# Mutating a nanobody against a flavodoxin-like protein

## The starting design

The target was a flavodoxin-like domain-containing protein from Actinomycetes, possibly a single domain of it, and the binder was a nanobody with three binding loops, CDR1 to CDR3.

Target sequence: MTVHLTYGTATHTGSELAQLITERTGITFNSHDSYYRGKYEAADIPAGRVEIQPNTIPSDDGHDDLYTPNHPDIRTLLLISTSDPNRDLTTQLGSIDGLHPLTERAT

Starting nanobody: QVQLQESGGGLVQAGGSLRLSCAASRSLNLFIDMNWYRQPPGMQRELVATIAKDGSTNYADSVKGRFTISRDRARNTVYLQMNSLKPEDTGVYYCNAKVSLFSPSEPDNYWGQGTQVTVSS

The two are predicted to dock like this:
Amino acid sequence: MTVHLTYGTATHTGSELAQLITERTGITFNSHDSYYRGKYEAADIPAGRVEIQPNTIPSDDGHDDLYTPNHPDIRTLLLISTSDPNRDLTTQLGSIDGLHPLTERAT
Amino acid sequence: QVQLQESGGGLVQAGGSLRLSCAASRSLNLFIDMNWYRQPPGMQRELVATIAKDGSTNYADSVKGRFTISRDRARNTVYLQMNSLKPEDTGVYYCNAKVSLFSPSEPDNYWGQGTQVTVSS
């Protein structure tokens, strides 16, 4: 069973959030730039993966569509996929001001 | 969440043409690709055509040269132009969209409810 957690922030950029998470958890992110997703940060963790991306969908038509339109104030998303949800990670993330849980889903 | 609505199916004589439409409730920029599938009577669903986010297309061998997939980003709509229709093209045609963002509240891909195409001889 994989748990998918989404957090959002209205105040931190992707690089600022990556640095804050690294400071709290030791997780090391790698930067990616792809045509389909644009720029994002990603890290593998023992039981899953952590990704940081903007809330805006990359486009070449000049319009800013949102990945989470129900949260239009959110600029940056934190996406966690894990087979072993870790209470320590959730606690460490809670120490980051301005970072809010948005959704949780199991598959 | 994403909703896909197909339209444009119907009864047509062999050699005729139809244009199917698939209207999405979200920006097409959300999707890695959009696809048309069909399910002939008594058979499994099969891929017919794909349009990727970058505009590149791919077709099943059975429809190459007769079908054209295209899109209108301003209307969030994907089309399948079907020319030189044959009785073997008969089936339910489904729109499918694969998402570029994994979201806890959304599945990996979405399906429409389908539109019937019947090609008579």

All structures and effects on binding described here came from calculation, not experiment. The starting nanobody had no reliably predicted position on the target. Each step mutated the working design, meaning the best one so far, and was compared with it. Residues are numbered sequentially along each chain, not by an antibody scheme, and mutations always refer to the nanobody.

## CDR3 and the target's strands

Step 1 changed phenylalanine 102 to histidine in CDR3, where no contacts could yet be assigned. Predicted affinity rose, and this became the working design. The nanobody now had a defined pose, with His102 resting against His4 on a target strand. Histidine keeps a flat ring but adds polarity, which may suit this fairly polar surface.

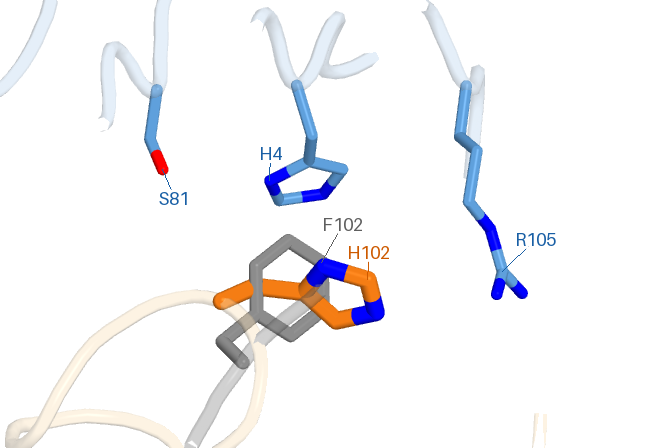
Phenylalanine 102 to histidine near target His4, Ser81 and Arg105, with the old side chain gray, the new one orange and target residues blue. Throughout, dashed lines are the polar contacts of just the one model drawn; the text goes by what most predictions agree on, which may be fewer bonds.

## Contacts across the three CDRs

Step 2 combined serine 27 to threonine, asparagine 29 to aspartate, aspartate 54 to valine and proline 104 to glycine. In CDR1, Ser27 had hydrogen-bonded to target Asp65 and Asn29 to target Asp61. Asp54 in CDR2 had lain against target Tyr35, and Pro104 in CDR3 against target Arg37 and Glu51. The variant was inferior by the score and could not be placed reliably. An aspartate facing Asp61 may have been repelled, though no mutation was isolated.

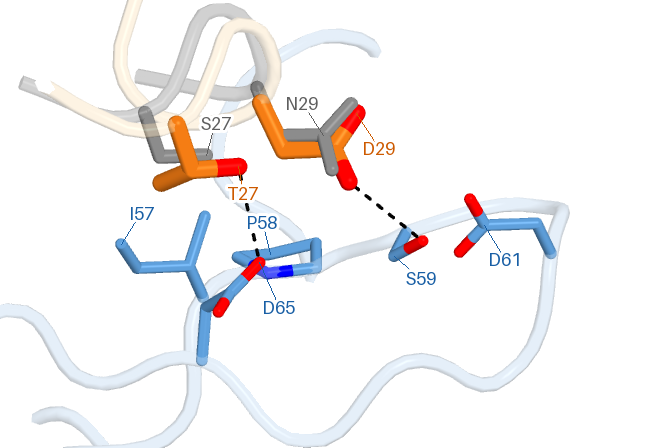
Asparagine 29 to aspartate and serine 27 to threonine, with target Ser59, Asp61 and Asp65.

Step 3 changed arginine 26 to tyrosine, asparagine 29 to valine, lysine 53 to glutamate and proline 104 to tryptophan. Arg26 in CDR1 had hydrogen-bonded to the backbone of target Tyr67, and Lys53 in CDR2 to that of target Tyr36 and Pro58. Predicted affinity fell sharply, and the pose became uncertain. Losing two positive charges and several hydrogen-bond donors beside an acidic target loop was a plausible cause.

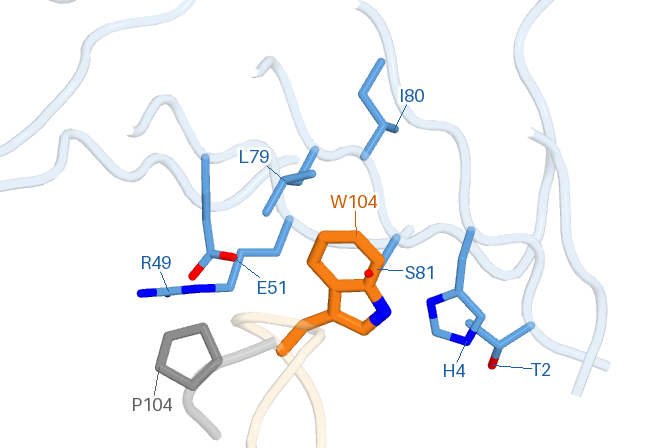
Proline 104 to tryptophan, overlaid on the earlier pose, with target His4, Arg49, Glu51 and Leu79.

Step 4 mutated serine 105 to isoleucine at a CDR3 position with no stable contact. Predicted affinity held about level, so the working design stayed. The pose shifted: Ile105 grazed target Tyr67, Pro104 packed against it, and His102 hydrogen-bonded to target Arg37 and Glu51. These different contacts apparently offered no net advantage.

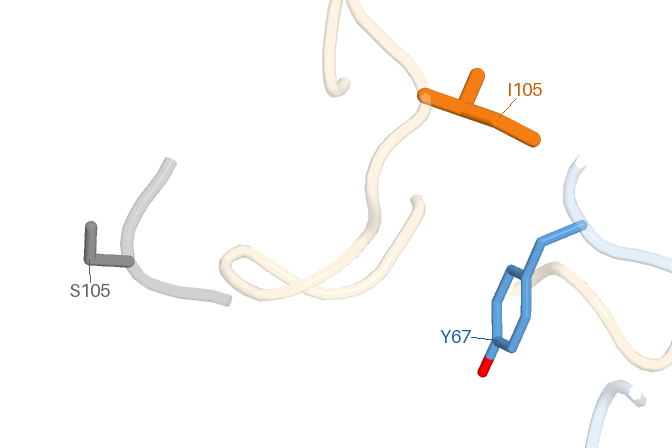
Serine 105 to isoleucine beside target Tyr67, with the old binder overlaid on the new pose.

Step 5 brought together arginine 26 to tyrosine, isoleucine 32 to glutamate and proline 104 to asparagine. Besides its backbone bond, Arg26 had leaned on target Pro69, while Ile32 in CDR1 had packed against target Tyr36. The variant was far inferior by the score, with no dependable pose. Putting a charge in place of a hydrophobic contact with an aromatic ring may have contributed.

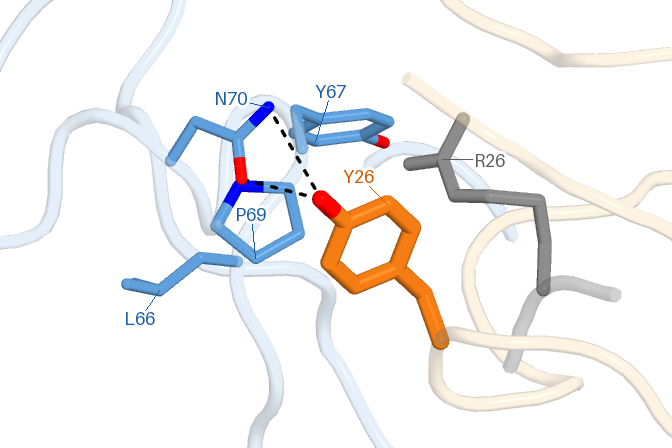
Arginine 26 to tyrosine, with target Leu66, Tyr67 and Pro69.

In step 6, serine 103 to asparagine altered a CDR3 residue that only brushed target Arg37, Arg49 and Glu51. Predicted affinity fell, and the model no longer settled on a placement. Such faint contacts hardly explain the loss, though the loop in this form may have needed a small residue.

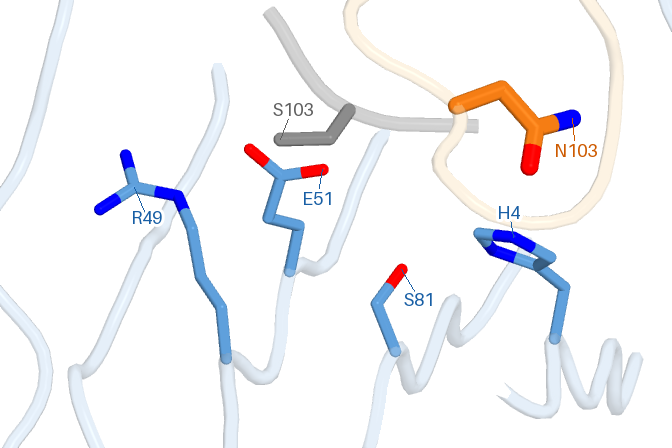
Serine 103 to asparagine, overlaid on the earlier pose, with target His4, Arg49, Glu51 and Ser81.

Step 7 introduced serine 27 to tryptophan, isoleucine 32 to valine and serine 103 to leucine. Ser27 had sat directly against target Asp65, Ile32 against target Tyr36, and Ser103 at the edge of the contact. A steep fall in predicted affinity followed, and the pose was lost. Tryptophan may have been too bulky to replace the serine hydroxyl, but the other mutations could also have mattered.

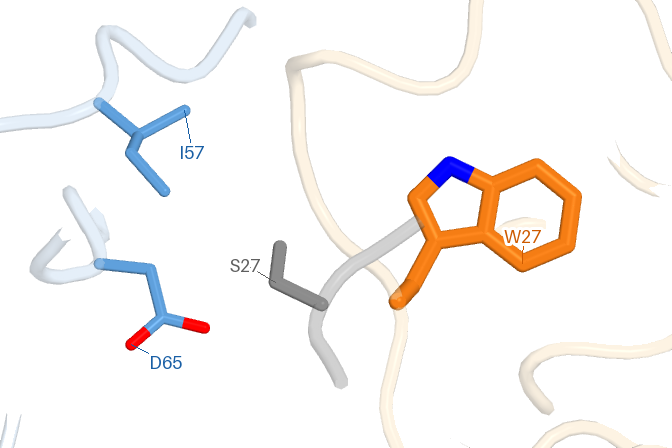
Serine 27 to tryptophan, with target Ile57 and Asp65.

Step 8 changed lysine 53 to aspartate, serine 103 to histidine and proline 104 to asparagine. Lys53 had stretched along target Tyr35 and Tyr36, and the CDR3 pair had faced target Arg37 and Glu51. The result was inferior by the score, and its placement was unclear. Aspartate cannot donate hydrogen bonds to backbone carbonyls as lysine can, which probably accounted for part of the loss.

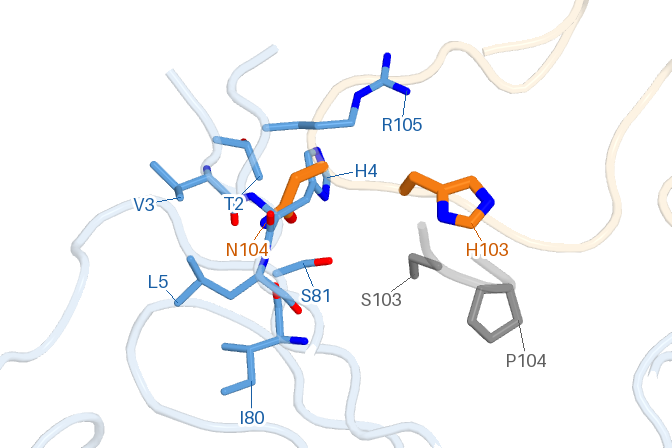
Serine 103 to histidine and proline 104 to asparagine, overlaid on the earlier pose, with target His4, Ser81 and Arg105.

Step 9 combined serine 27 to phenylalanine, leucine 30 to isoleucine and histidine 102 to tyrosine. Leu30 in CDR1 had packed against target Ile57 and Tyr67, while the other two had touched target Asp65 and His4, respectively. Predicted affinity fell heavily, leaving no trustworthy pose. Three contacts had been disturbed at once, so their shares could not be separated.

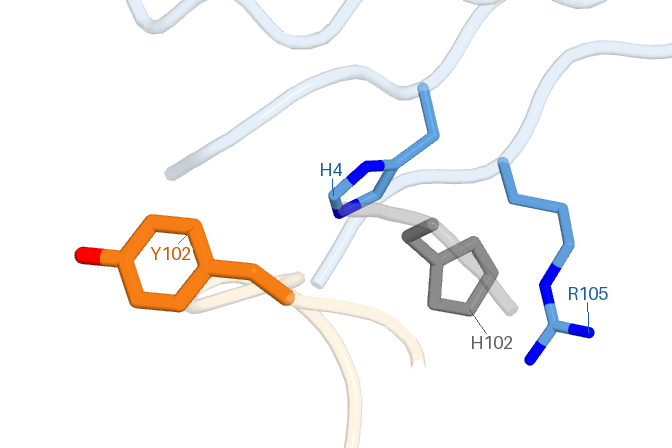
Histidine 102 to tyrosine, overlaid on the earlier pose, with target His4 and Arg105.

## The target's loops and the neighboring strands

Step 10 changed only lysine 53 to asparagine, at the residue that packed on target Tyr35 and Tyr36 and bonded to the target backbone. By the score it was far inferior, and no clear pose emerged. Asparagine can donate hydrogen bonds but is short and neutral, suggesting that lysine's reach, its charge or both mattered. The setbacks with glutamate and aspartate here fit that reading.

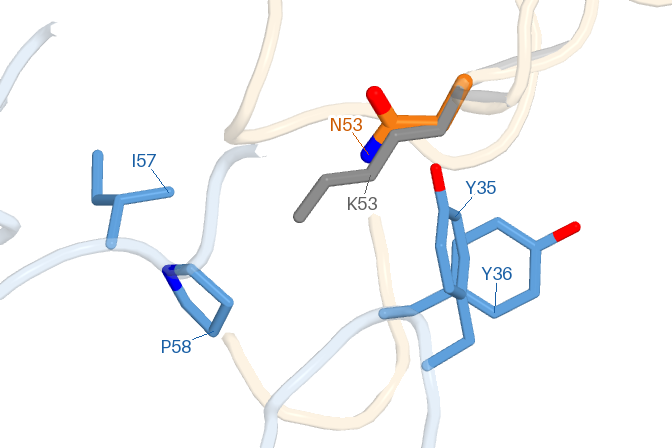
Lysine 53 to asparagine, overlaid on the earlier pose, with target Tyr35, Tyr36 and Pro58.

Step 11 tested serine 103 to threonine, at the light contact with target Arg37, Arg49 and Glu51. Predicted affinity fell, and the placement became doubtful. The hydroxyl was retained, so added bulk or altered backbone preferences may have unsettled this version of CDR3.

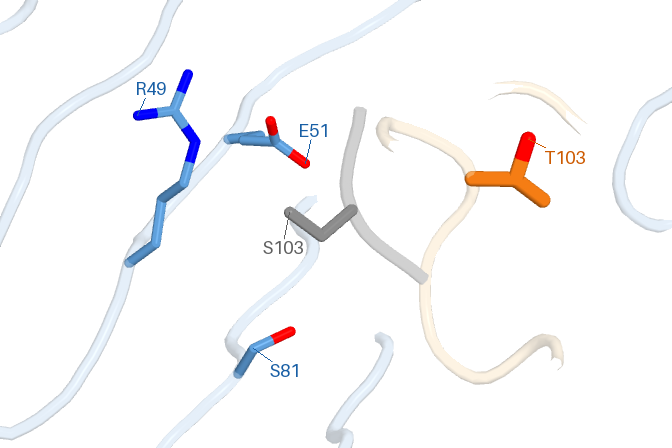
Serine 103 to threonine, overlaid on the earlier pose, with target Arg49, Glu51 and Ser81.

Step 12 applied isoleucine 32 to methionine at the contact with target Tyr36. The variant proved inferior by the score and lacked a reliable pose. Both residues are hydrophobic, so isoleucine's firmer, branched shape probably fitted the ring better.

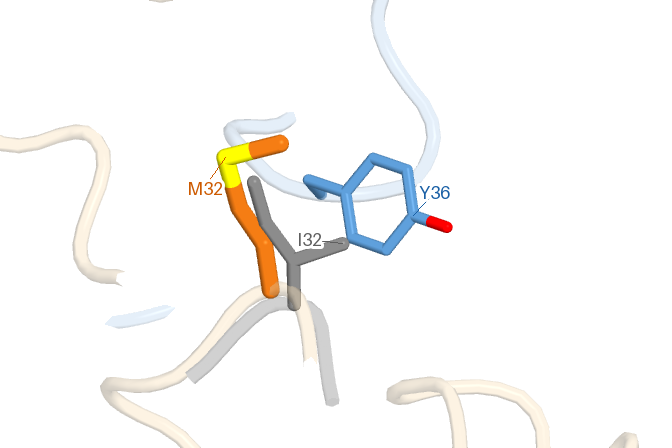
Isoleucine 32 to methionine, with target Tyr36.

In step 13, asparagine 29 to lysine replaced a residue that rested on target Ser59 and hydrogen-bonded to target Asp61. Predicted affinity fell markedly, and the pose was no longer defined. Although lysine complements the nearby aspartates in charge, the site seemed to require asparagine's short, neutral amide.

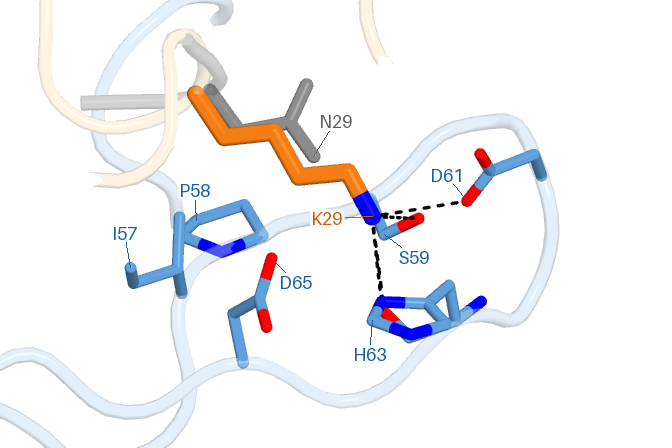
Asparagine 29 to lysine, with target Ser59, Asp61, His63 and Asp65.

Step 14 made asparagine 29 to glutamate, leucine 30 to isoleucine, isoleucine 32 to aspartate and proline 104 to phenylalanine. The old residues had touched target Asp61, Ile57, Tyr36 and Arg37, respectively, among others. This variant was much inferior by the score and could not be positioned with confidence. Two new negative charges near the target's acidic loop were a likely burden.

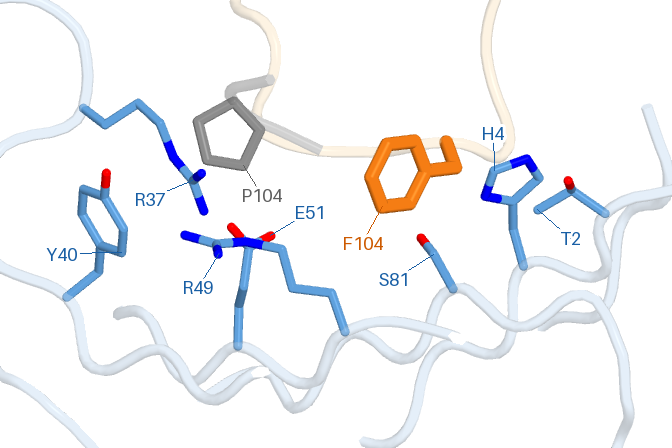
Proline 104 to phenylalanine, overlaid on the earlier pose, with target Arg37, Tyr40, Arg49 and Glu51.

## CDR3 and the end of CDR1

Step 15 changed valine 99 to alanine, serine 100 to glycine and proline 104 to valine, all in CDR3. Only Pro104 had made lasting contacts, with target Arg37 and Glu51. Predicted affinity rose greatly, and all three mutations entered the working design. Ala99 grazed target Tyr36, the backbones of Gly100 and Leu30 both formed hydrogen bonds to it, and Val104 packed on target Arg37. Smaller side chains and release of the proline constraint may together have let the nanobody close around Tyr36.

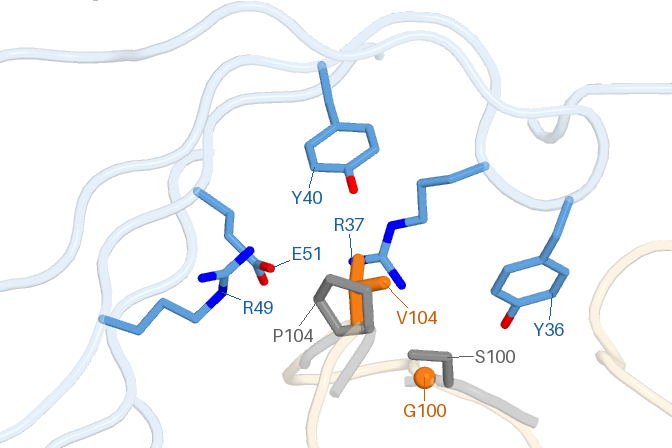
Proline 104 to valine and serine 100 to glycine, with target Tyr36, Arg37 and Glu51.

Step 16 made methionine 34 to isoleucine in CDR1, at a position without persistent target contact. Predicted affinity was essentially unchanged, and the mutation was not kept. Ile34 likewise stayed clear of the target, consistent with a neutral exchange of hydrophobic residues.

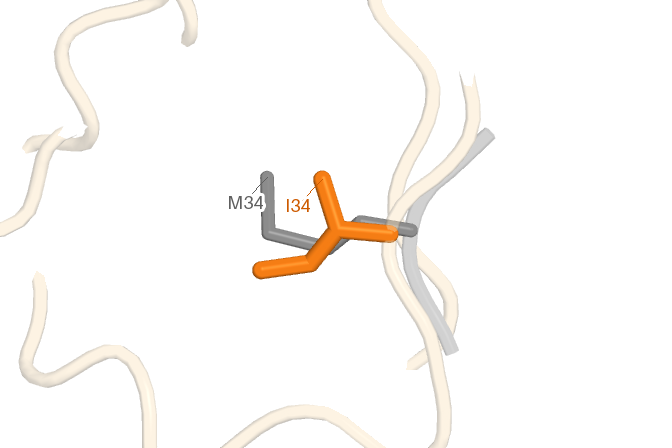
Methionine 34 to isoleucine, with no target residue near enough to be drawn.

Step 17 applied glycine 100 to leucine, where the backbone had bonded to target Tyr36. The variant was inferior by the score. Leu100 merely skimmed target Arg37, and the backbone bonds to Tyr36 from both positions 100 and 30 disappeared. In this loop sequence, the larger residue probably displaced the backbone.

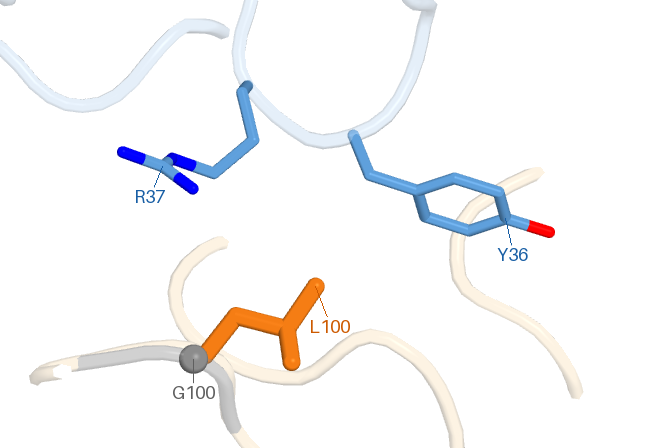
Glycine 100 to leucine, with target Tyr36 and Arg37.

Step 18 tested serine 105 to aspartate, at a residue still without a regular target partner. Predicted affinity fell a long way, and no convincing pose remained. No lost contact of the serine explains this, although the new charge may have disfavored the loop's approach to the target.

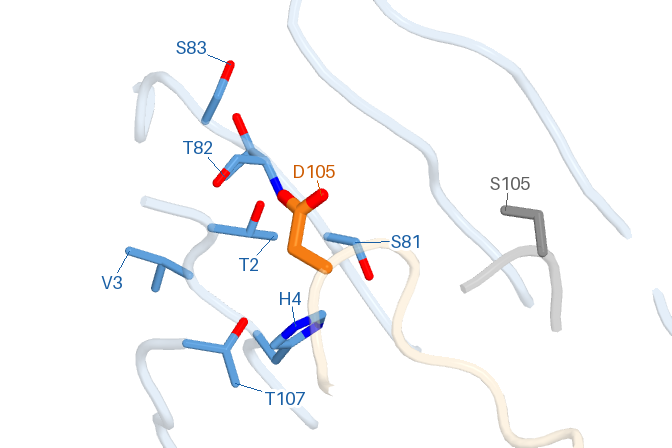
Serine 105 to aspartate, overlaid on the earlier pose, with target His4, Ser81 and Ser83.

Step 19 combined methionine 34 to isoleucine, glycine 100 to leucine, serine 103 to asparagine and serine 105 to isoleucine. Of the old residues, only Gly100 had held a steady contact, its backbone bond to target Tyr36. The variant was superior by the score and became the working design. Leu100 kept that bond and also packed on the ring, Asn103 met target His4, and Ile105 met target Ser81. Val104 gained packing on target Arg49 and Leu79 and a backbone hydrogen bond to Ser81. Each mutation had been neutral or unfavorable alone, though those at 103 and 105 were tested before step 15. The gain therefore probably came from CDR3 residues fitting the strands jointly.

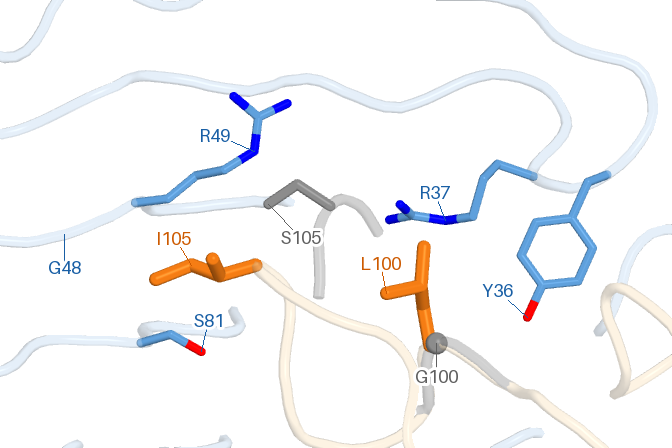
Glycine 100 to leucine and serine 105 to isoleucine, with target Tyr36, Arg37, Arg49 and Ser81.

## The final design

The design from step 19 was the best overall: QVQLQESGGGLVQAGGSLRLSCAASRSLNLFIDINWYRQPPGMQRELVATIAKDGSTNYADSVKGRFTISRDRARNTVYLQMNSLKPEDTGVYYCNAKALLHNVIEPDNYWGQGTQVTVSS

It carried Ile34, Ala99, Leu100, His102, Asn103, Val104 and Ile105. Its predicted affinity was far above that of the start, and its interface was modelled with confidence.

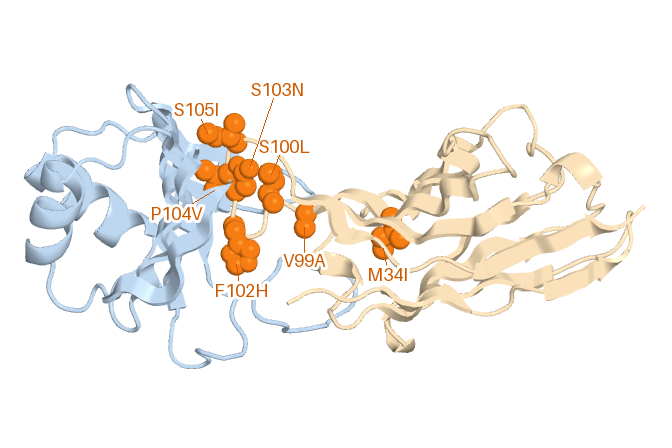
The final complex, with the target pale blue, the nanobody pale orange and side chains that differ from the start as orange spheres.

## What the target wants from a binder

Along the target's acidic loop, the predictions favored the nanobody's original polar residues: a small hydroxyl at 27 for Asp65, a short amide at 29 for Asp61, and arginine at 26 reaching the backbone of Leu66 and Tyr67. Framework Arg73, never mutated, formed salt bridges with target Asp60 and Asp61.

Target Tyr36 was the hub. The favored arrangement surrounded it with hydrophobic Ile32 and Leu100, the long, positive Lys53, and backbone hydrogen bonds from positions 30 and 100. Beside it, nanobody Leu30 covered target Ile57 and Tyr67, and Asp54 lay on target Tyr35.

On the strands, the predictions favored a CDR3 with histidine at 102, finally against target Arg105, and asparagine at 103 against target His4. Branched hydrophobic residues followed, with Val104 on target Arg49, Glu51, Leu79 and Ser81, and Ile105 on Ser81.

The predictions argued against shortening Lys53, putting lysine at 29, methionine at 32 or aspartate at 105. Acids added to CDR1 and large rings at 26, 27 or 104 also fared poorly, though only in combinations. CDR3 is best judged as a unit, since Leu100 and Asn103 were favored only with suitable neighbors.